The target was the nucleotidyl transferase AbiEii toxin of a type IV toxin-antitoxin system from Microbacteriaceae.

Target sequence: MTPRQEASWHGIIAVARRVPSGWCLVGGQMVQLWCWEREVAPVRPTDDGDAVLDIRAHPDIMMQFTRALVDSGFEPDGQDWQGHQHRWVNQDHGQIDILLPEGIGERAKRVGVRGGTTLETPGAQNVLHRAQPFEVSLERQNARIFRPTLQGALIAKAYAYGLVNDPLRLRHIQDFAVLSSMIRISDRVADGLERKERNKLYMAYSAAITEPLALSVDDGNGLRRLATAMAWKA

Starting binder, an 81-residue minibinder: NAEELEKLKEELRKEFKKIFEVLEDENDRLMDELDDNGGDDDDDKEELEDEIEAVAQLYTAVARIYDAIMEALEEEIERQQ

Predicted starting complex, target first:
Amino acid sequence: MTPRQEASWHGIIAVARRVPSGWCLVGGQMVQLWCWEREVAPVRPTDDGDAVLDIRAHPDIMMQFTRALVDSGFEPDGQDWQGHQHRWVNQDHGQIDILLPEGIGERAKRVGVRGGTTLETPGAQNVLHRAQPFEVSLERQNARIFRPTLQGALIAKAYAYGLVNDPLRLRHIQDFAVLSSMIRISDRVADGLERKERNKLYMAYSAAITEPLALSVDDGNGLRRLATAMAWKA
Amino acid sequence: NAEELEKLKEELRKEFKKIFEVLEDENDRLMDELDDNGGDDDDDKEELEDEIEAVAQLYTAVARIYDAIMEALEEEIERQQ
């Protein structure tokens, strides 16, 4: 790992030790955890931590998480015109982005320790519903970090592919293919899906089967296993 | 100039967002219809599956065009700065 990648991982571990629940790791670090667990080589590096805060179940989580960020040496990297302090950085160039679910209501406690709010993103609650604890160890530092099931990880990437604000959306399709390549029957990726989740997965799958970089992952076998599990016409 | 190119990027983002929403809504409608009616008539099921595939592939093609345009604009903005 590069020094920046290490700084971001040390940061997320430090926060996890201070706030052991109420949030879920997403984004590239979440994909790295799955790759490490399943012994799969990641196809792209990631420098940033991304966390979704479970504000519906943990009403004070925004204050608690941002307090933990400050106590871990992080400060907001600016504020957008709507008052969002979503990006947090430390002196070692570690970066952690925080996100909230959509539709959390006007009374939600969305203001953090530095007076700002953060971005609300589609799919965040879907991921939080599938959050499970995972033990992470880095340089003798241990933490329990919540990350989604493999099904939840696929859903997270499918929603991310639909975000038009990110012109590099191809990376999400590559991650989707990597996650698909590690599917096992025990992951039960087709079970208990909401219709919107199923539809999002199909859109990501459809993009992946026409993208050469995604198809090269495991010769497309993971995408075929996904299509079979979902009973999609392949 | 870079400022004009940034405005063009934002305008294109807004227009492409409308297109993506239309295609996603259509994909949702068709997939929900297949789920509701997909076991009743084999010809109707296959026709729906073909439509779903076509809509999803159109979304993918549009997304590739959008990403290419945005990448080209970003490169030109960087060149002018």

All structures and binding outcomes here were computed, and none came from an assay.

The first design carried Phe20Leu, in the binder's first helix, where phenylalanine had packed against the target's Val164. With this edit, the predicted affinity for the target rose above that of the starting binder. Leucine only grazed Val164, while the binder's Arg64, on the second helix, gained a hydrogen bond to the backbone of the target's Ala207. The smaller side chain may have let the helices settle better against the target. This design became the template, the best sequence so far and the base for further edits.

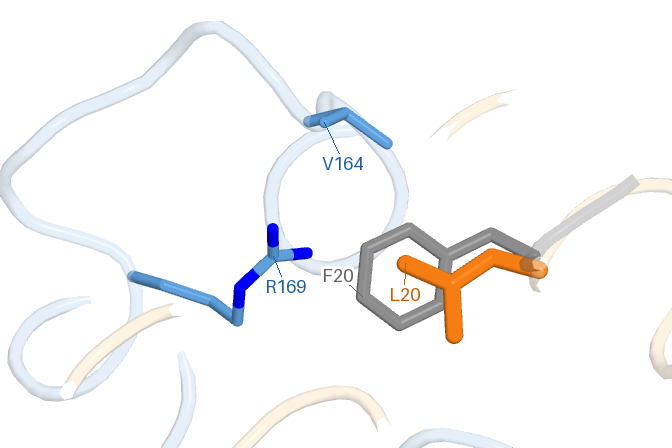
Phe20Leu beside the target's Val164 and Arg169, with the old side chain in gray, the new one in orange and target residues in blue. These views use one predicted model apiece and draw its polar contacts as dashes; a bond that most other predictions lack is treated as absent in the text.

Val22Ala + Met31Phe changed two positions on the first helix. Val22 had no lasting contact with the target, whereas Met31 lay against the target's Arg198, Asn199 and Tyr202. When these edits were put into the binder, predicted affinity fell sharply. The complex could not be modelled with confidence, so there were no contacts to explain the drop or to pin it on either edit. The template was kept.

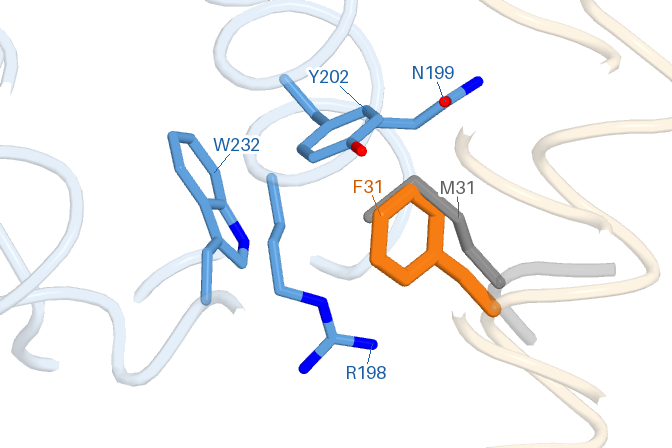
Met31Phe with the target's Arg198, Asn199, Tyr202 and Trp232.

Glu24Asp shortened an acidic side chain on the first helix that formed salt bridges with the target's Lys196 and Lys200. The thing to know about this edit is that it weakened the predicted interaction. Aspartate kept both bridges, but the binder's Arg64 lost its hydrogen bond to the target's Ala207 backbone. Reaching the lysines with a shorter side chain may have shifted the binder, and aspartate also favors a helix less than glutamate does. Glu24 stayed.

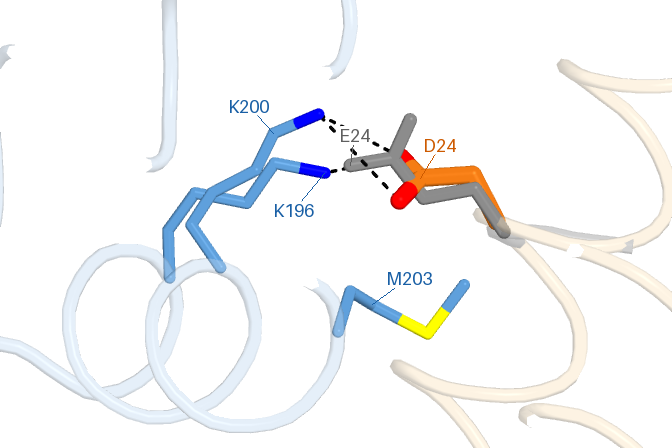
Glu24Asp with the target's Lys196, Lys200 and Met203.

Asp35Asn + Arg64Tyr removed a charge from each helix. Asp35 had packed and formed salt bridges with the target's Arg195 and Arg198. Arg64 had hydrogen-bonded to the target's Ala207 and Thr210 and paired with its Glu211. In this variant, the binder's modelled hold on the target was much weaker. No reliable placement emerged. Neither new side chain could form a salt bridge, a plausible cause, although their shares could not be separated. Both edits were dropped.

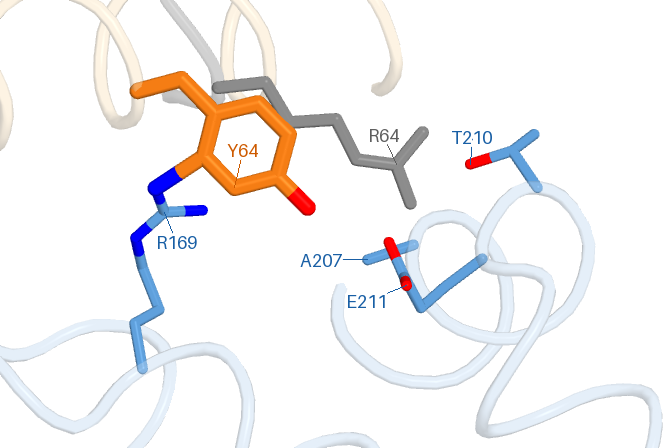
Arg64Tyr with the target's Arg169, Ala207, Thr210 and Glu211.

Met31Phe + Asp67Leu altered the methionine lying against the target's Arg198, Asn199 and Tyr202, along with a second-helix aspartate that paired with the target's Arg169. Judged against the template, this variant's predicted hold was firmer. Phe31 kept the methionine's partners, and Leu67 packed against the target's Arg169 and Leu170.

Elsewhere, the binder's Tyr59 gained a hydrogen bond to Arg169, its Leu20 closed onto Val164, and its Asp32 left Arg198 and Asn199 for Arg195. Covering nonpolar surface, including the arginine's carbon stem, may have been worth more than the lost charge pair, but neither edit could be credited alone. Both entered the template, so Phe31 was evidently acceptable in this setting.

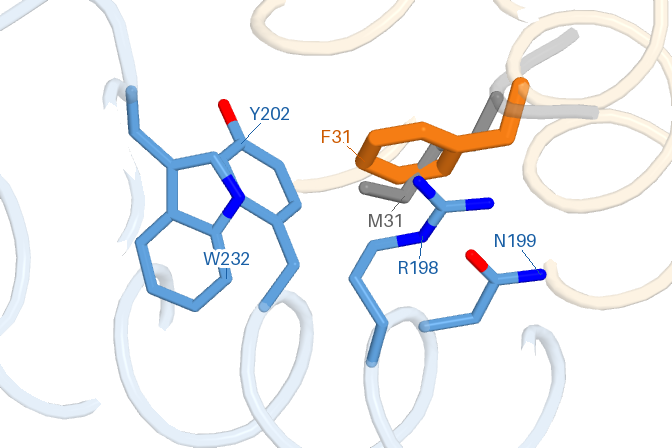
Met31Phe amid the target's Arg198, Asn199, Tyr202 and Trp232.

Asp50Met + Glu53Met replaced two acids on the second helix. Asp50 had formed a salt bridge with the target's Lys233, and Glu53 had only brushed its Tyr202. With these edits, the computed affinity fell. Met53 reached the target's Ile209, but Met50 found no stable partner. The new nonpolar contact perhaps failed to repay the lost bridge and the cost of an exposed methionine. The template did not change.

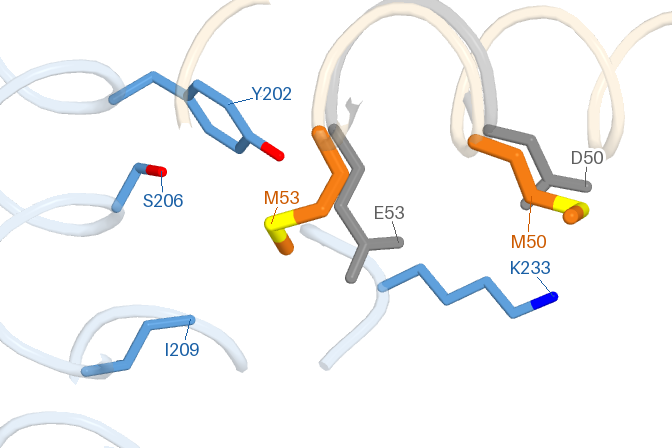
Asp50Met + Glu53Met with the target's Tyr202, Ser206, Ile209 and Lys233.

Ala63Asp changed a small second-helix residue that lightly touched the target's Tyr161 and Arg169. When it was put into the binder, predicted affinity dropped steeply. No trustworthy model of the complex resulted. A nearby arginine might seem to invite an acid, but the alanine probably occupied a tight space where a larger, charged group would be crowded and stripped of water. Ala63 was retained.

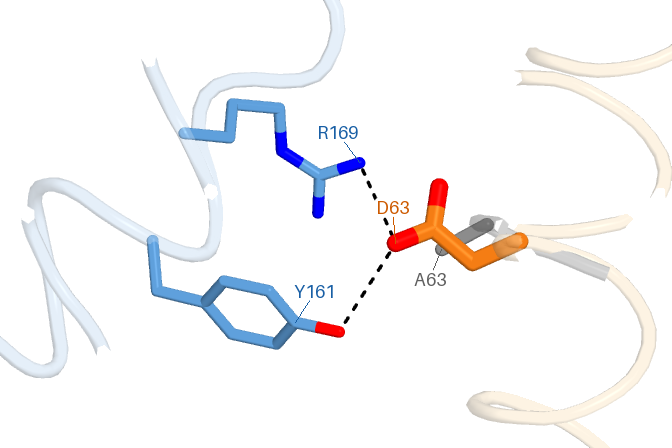
Ala63Asp with the target's Tyr161 and Arg169.

Thr60Val exchanged a hydroxyl for a methyl group on the second helix, where threonine rested on the target's Ala207. This edit left the predicted interaction essentially alone. Valine packed on both Ser206 and Ala207 of the target, while the binder's Gln57 lost a hydrogen bond to Ser206 and its Glu24 lost the bridge to Lys196. The two side chains have similar shapes, and the gains and losses may have cancelled. The template kept threonine.

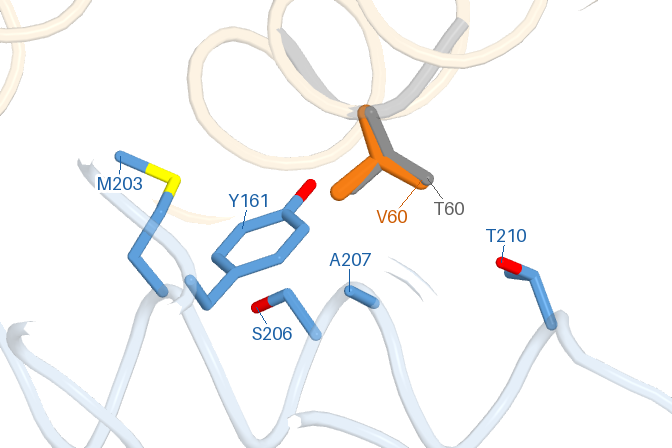
Thr60Val with the target's Tyr161, Met203, Ser206, Ala207 and Thr210.

Ala56Val + Tyr59Glu changed neighboring turns of the second helix. Ala56 had sat against the target's Tyr202 and Met203, while Tyr59 had packed on its Tyr161 and Met203 and hydrogen-bonded to its Arg169. In this variant, the binder's predicted hold was far weaker. Its position on the target was too uncertain to read contacts from. Valine may have crowded a snug site, or glutamate may have put a charge where an aromatic ring was needed. Neither was kept.

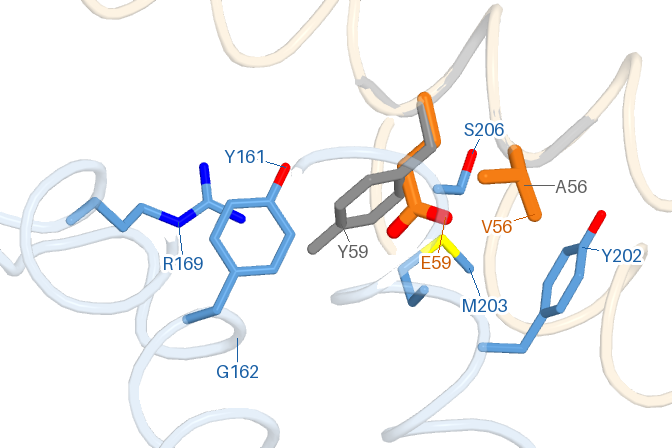
Ala56Val + Tyr59Glu laid onto the earlier design's pose, with the target's Tyr161, Arg169, Tyr202 and Met203.

Arg13Tyr + Asn27Val both lay on the first helix. Arg13 had packed against and hydrogen-bonded to the target's Asn165, and Asn27 had rested on its Met203. Judged against the template, the modelled hold was firmer. Tyr13 lay across the target's Val164 and Asn165, and Val27 kept the contact with Met203, although the binder's Glu24 and Asp28 lost their bridges to Lys196. A ring over the loop and a nonpolar partner for methionine both made chemical sense, and either could have driven the gain. The pair joined the template.

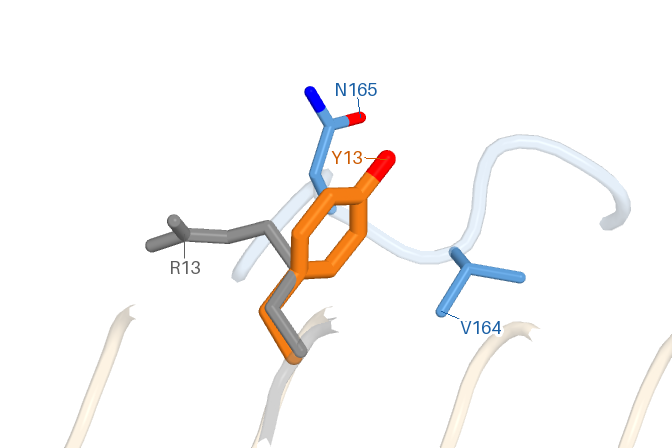
Arg13Tyr with the target's Val164 and Asn165.

Glu46Ser removed a second-helix acid that formed a salt bridge with the target's Lys233. With this edit, the predicted affinity stayed about where it was. Serine hydrogen-bonded to the same lysine, and the binder's Glu49 packed against it. Since the binder's Asp50 still supplied a countercharge, the bridge from position 46 was probably dispensable. The edit was not carried forward.

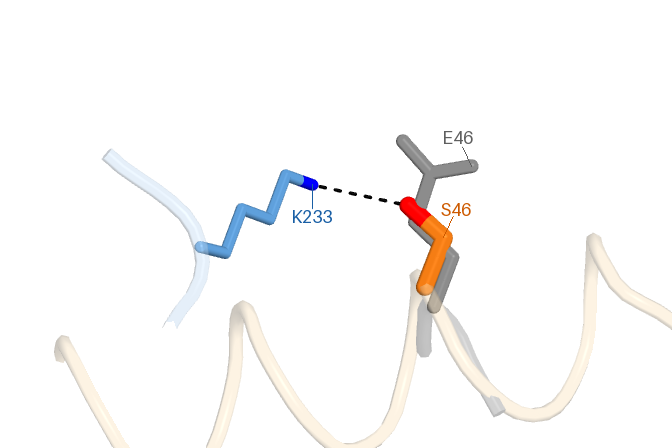
Glu46Ser with the target's Lys233.

Thr60Leu + Arg64Tyr changed the threonine on the target's Ala207 and the arginine that engaged its Ala207, Thr210 and Glu211. When these were put into the binder, computed affinity fell a long way. Leu60 packed on the target's Tyr161, Ser206 and Ala207, but Tyr64 made no lasting contact, and the binder's Tyr59 lost its grip on Tyr161 and Arg169. Losing the arginine's polar network was a likely cause, though the bulkier leucine may also have displaced Tyr59. The template stood.

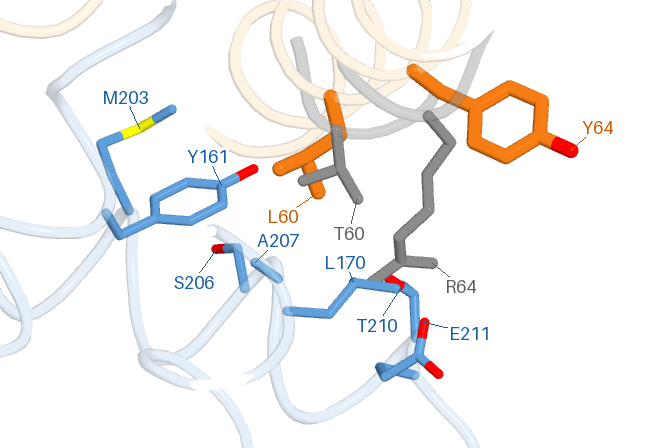
Thr60Leu + Arg64Tyr with the target's Tyr161, Ser206, Ala207, Thr210 and Glu211.

Phe31Asp + Arg64Asn replaced the ring lying on the target's Arg198, Asn199 and Tyr202, together with the arginine bound around its Thr210. The thing to know about this pair is that it greatly weakened the predicted interaction. Asp31 bridged to the target's Arg195 and touched Asn199 but left Tyr202, and Asn64 had no stable partner. The binder's Asp35 lost its bridge to Arg198, Asp36 its bridge to Arg195, and Tyr59 its bond to Arg169. The short polar residues apparently supplied neither the ring's coverage nor the arginine's reach. Both were discarded.

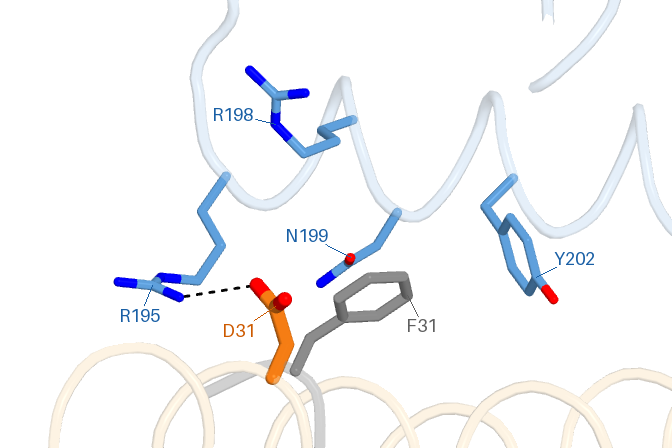
Phe31Asp with the target's Arg195, Arg198, Asn199 and Tyr202.

Val22Ala + Glu51Gln changed one residue on each helix, neither in regular contact with the target. In this variant, the binder's predicted hold was practically unchanged. The new residues also stayed clear of the target, which probably explained the indifference. Val22Ala and Met31Phe had now each been tolerated in another setting, leaving their earlier joint result unexplained. The template remained as it was.

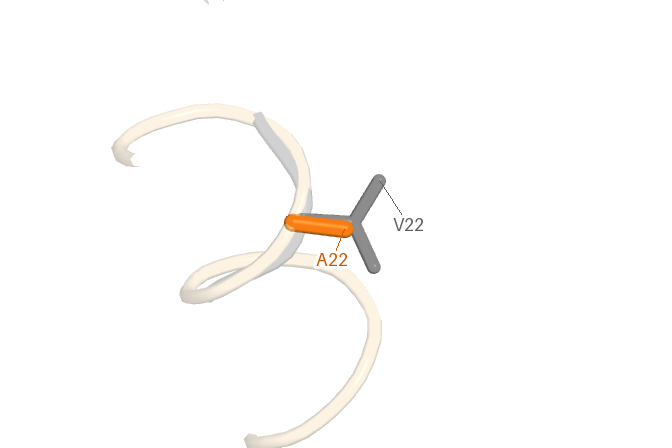
Val22Ala, with no target residue close enough to be drawn.

Glu24Pro + Leu67Trp replaced the glutamate paired with the target's Lys200 and the leucine packed on its Arg169 and Leu170. Judged against the template, the modelled hold was looser. Pro24 lost the salt bridge and only skimmed the target's Met203. Trp67 spread over the target's Asn165, Asp166, Pro167 and Arg169 but left Leu170, and the binder's Tyr66 came off Val164. Proline may have distorted the helix, or tryptophan may have been too bulky beside the loop. Neither edit was adopted.

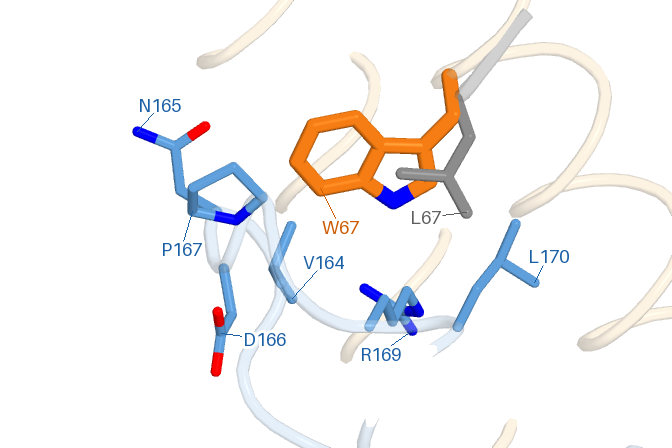
Leu67Trp with the target's Asn165, Asp166, Pro167, Arg169 and Leu170.

Glu53Gln neutralized the second-helix acid that brushed the target's Tyr202. With this edit, the computed affinity stayed much the same. Glutamine made the same glancing contact, suggesting that the charge here contributed little. Glu53 remained in the template.

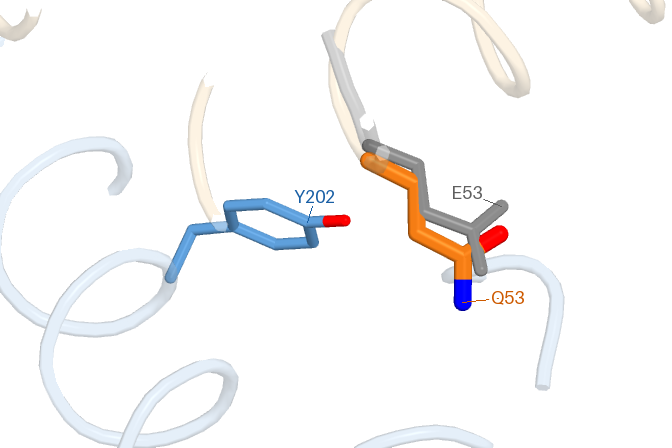
Glu53Gln with the target's Tyr202.

Thr60Val was tried again, now on the template containing Tyr13 and Val27, where threonine still rested on the target's Ala207. When it was put into the binder, predicted affinity held roughly level. Valine again added packing on the target's Ser206, while the binder's Arg64 lost its packing on Glu211 but kept the salt bridge. The threonine's hydroxyl thus seemed unnecessary, though replacing it brought no clear benefit, and Thr60 stayed.

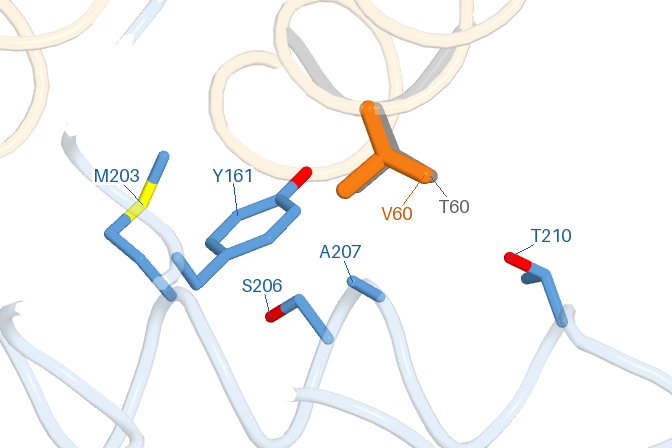
Thr60Val among the target's Tyr161, Met203, Ser206, Ala207 and Thr210.

Asp36Glu lengthened a first-helix acid that paired with the target's Arg195. This edit left the predicted interaction about as it was. Glu36 made no persistent contact, and the binder's Asp32 also lost its bridge to Arg195. The binder's Asp35 still engaged that arginine, which may have made the other bridges expendable. The edit was not kept.

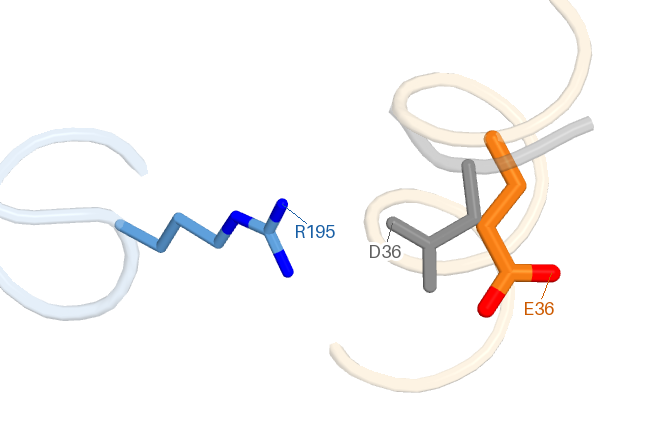
Asp36Glu with the target's Arg195.

The best design overall carried Arg13Tyr + Phe20Leu + Asn27Val + Met31Phe + Asp67Leu. It was predicted to bind far better than the starting binder, with a confidently modelled interface.

Final sequence: NAEELEKLKEELYKEFKKILEVLEDEVDRLFDELDDNGGDDDDDKEELEDEIEAVAQLYTAVARIYLAIMEALEEEIERQQ

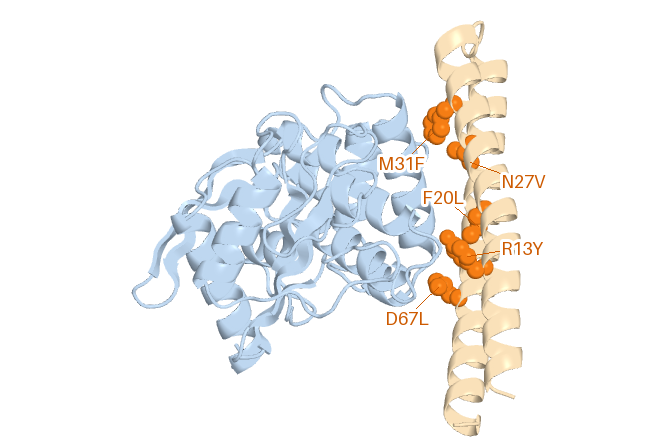
The whole final complex, with the target in pale blue, the binder in pale orange and the side chains that differ from the start as orange spheres.

For this target, the predictions favored nonpolar and aromatic packing supported by well-placed charges. On the binder's first helix, they favored Tyr13 and Leu20 against the target's Val164 loop, Val27 on its Met203, and Phe31 across its Arg198, Asn199 and Tyr202. On the second helix, they favored small residues at 56 and 63, threonine or valine at 60, Tyr59 against the target's Tyr161, Met203 and Arg169, and Leu67 on its Arg169 and Leu170. Many of these preferences rested on paired edits, so individual contributions remained uncertain.

Among the binder's charges, the predictions favored glutamate over aspartate at 24, facing the target's Lys200, and keeping Asp35 by its Arg195 and Arg198 and Asp50 by its Lys233. They also favored Arg64 at the target's Ala207, Thr210 and Glu211: every design that replaced it fared far worse, though each carried a second edit. Binder positions 22, 36, 46, 51 and 53 tolerated modest changes.

The clearest thing to avoid was an acid at binder position 63. The predictions also disfavored designs with acids at 31 or 59, extra bulk at 56, 60 or 67, or proline at 24. A basic residue nearby on the target was not reason enough to place an acid where the binder needed to pack closely.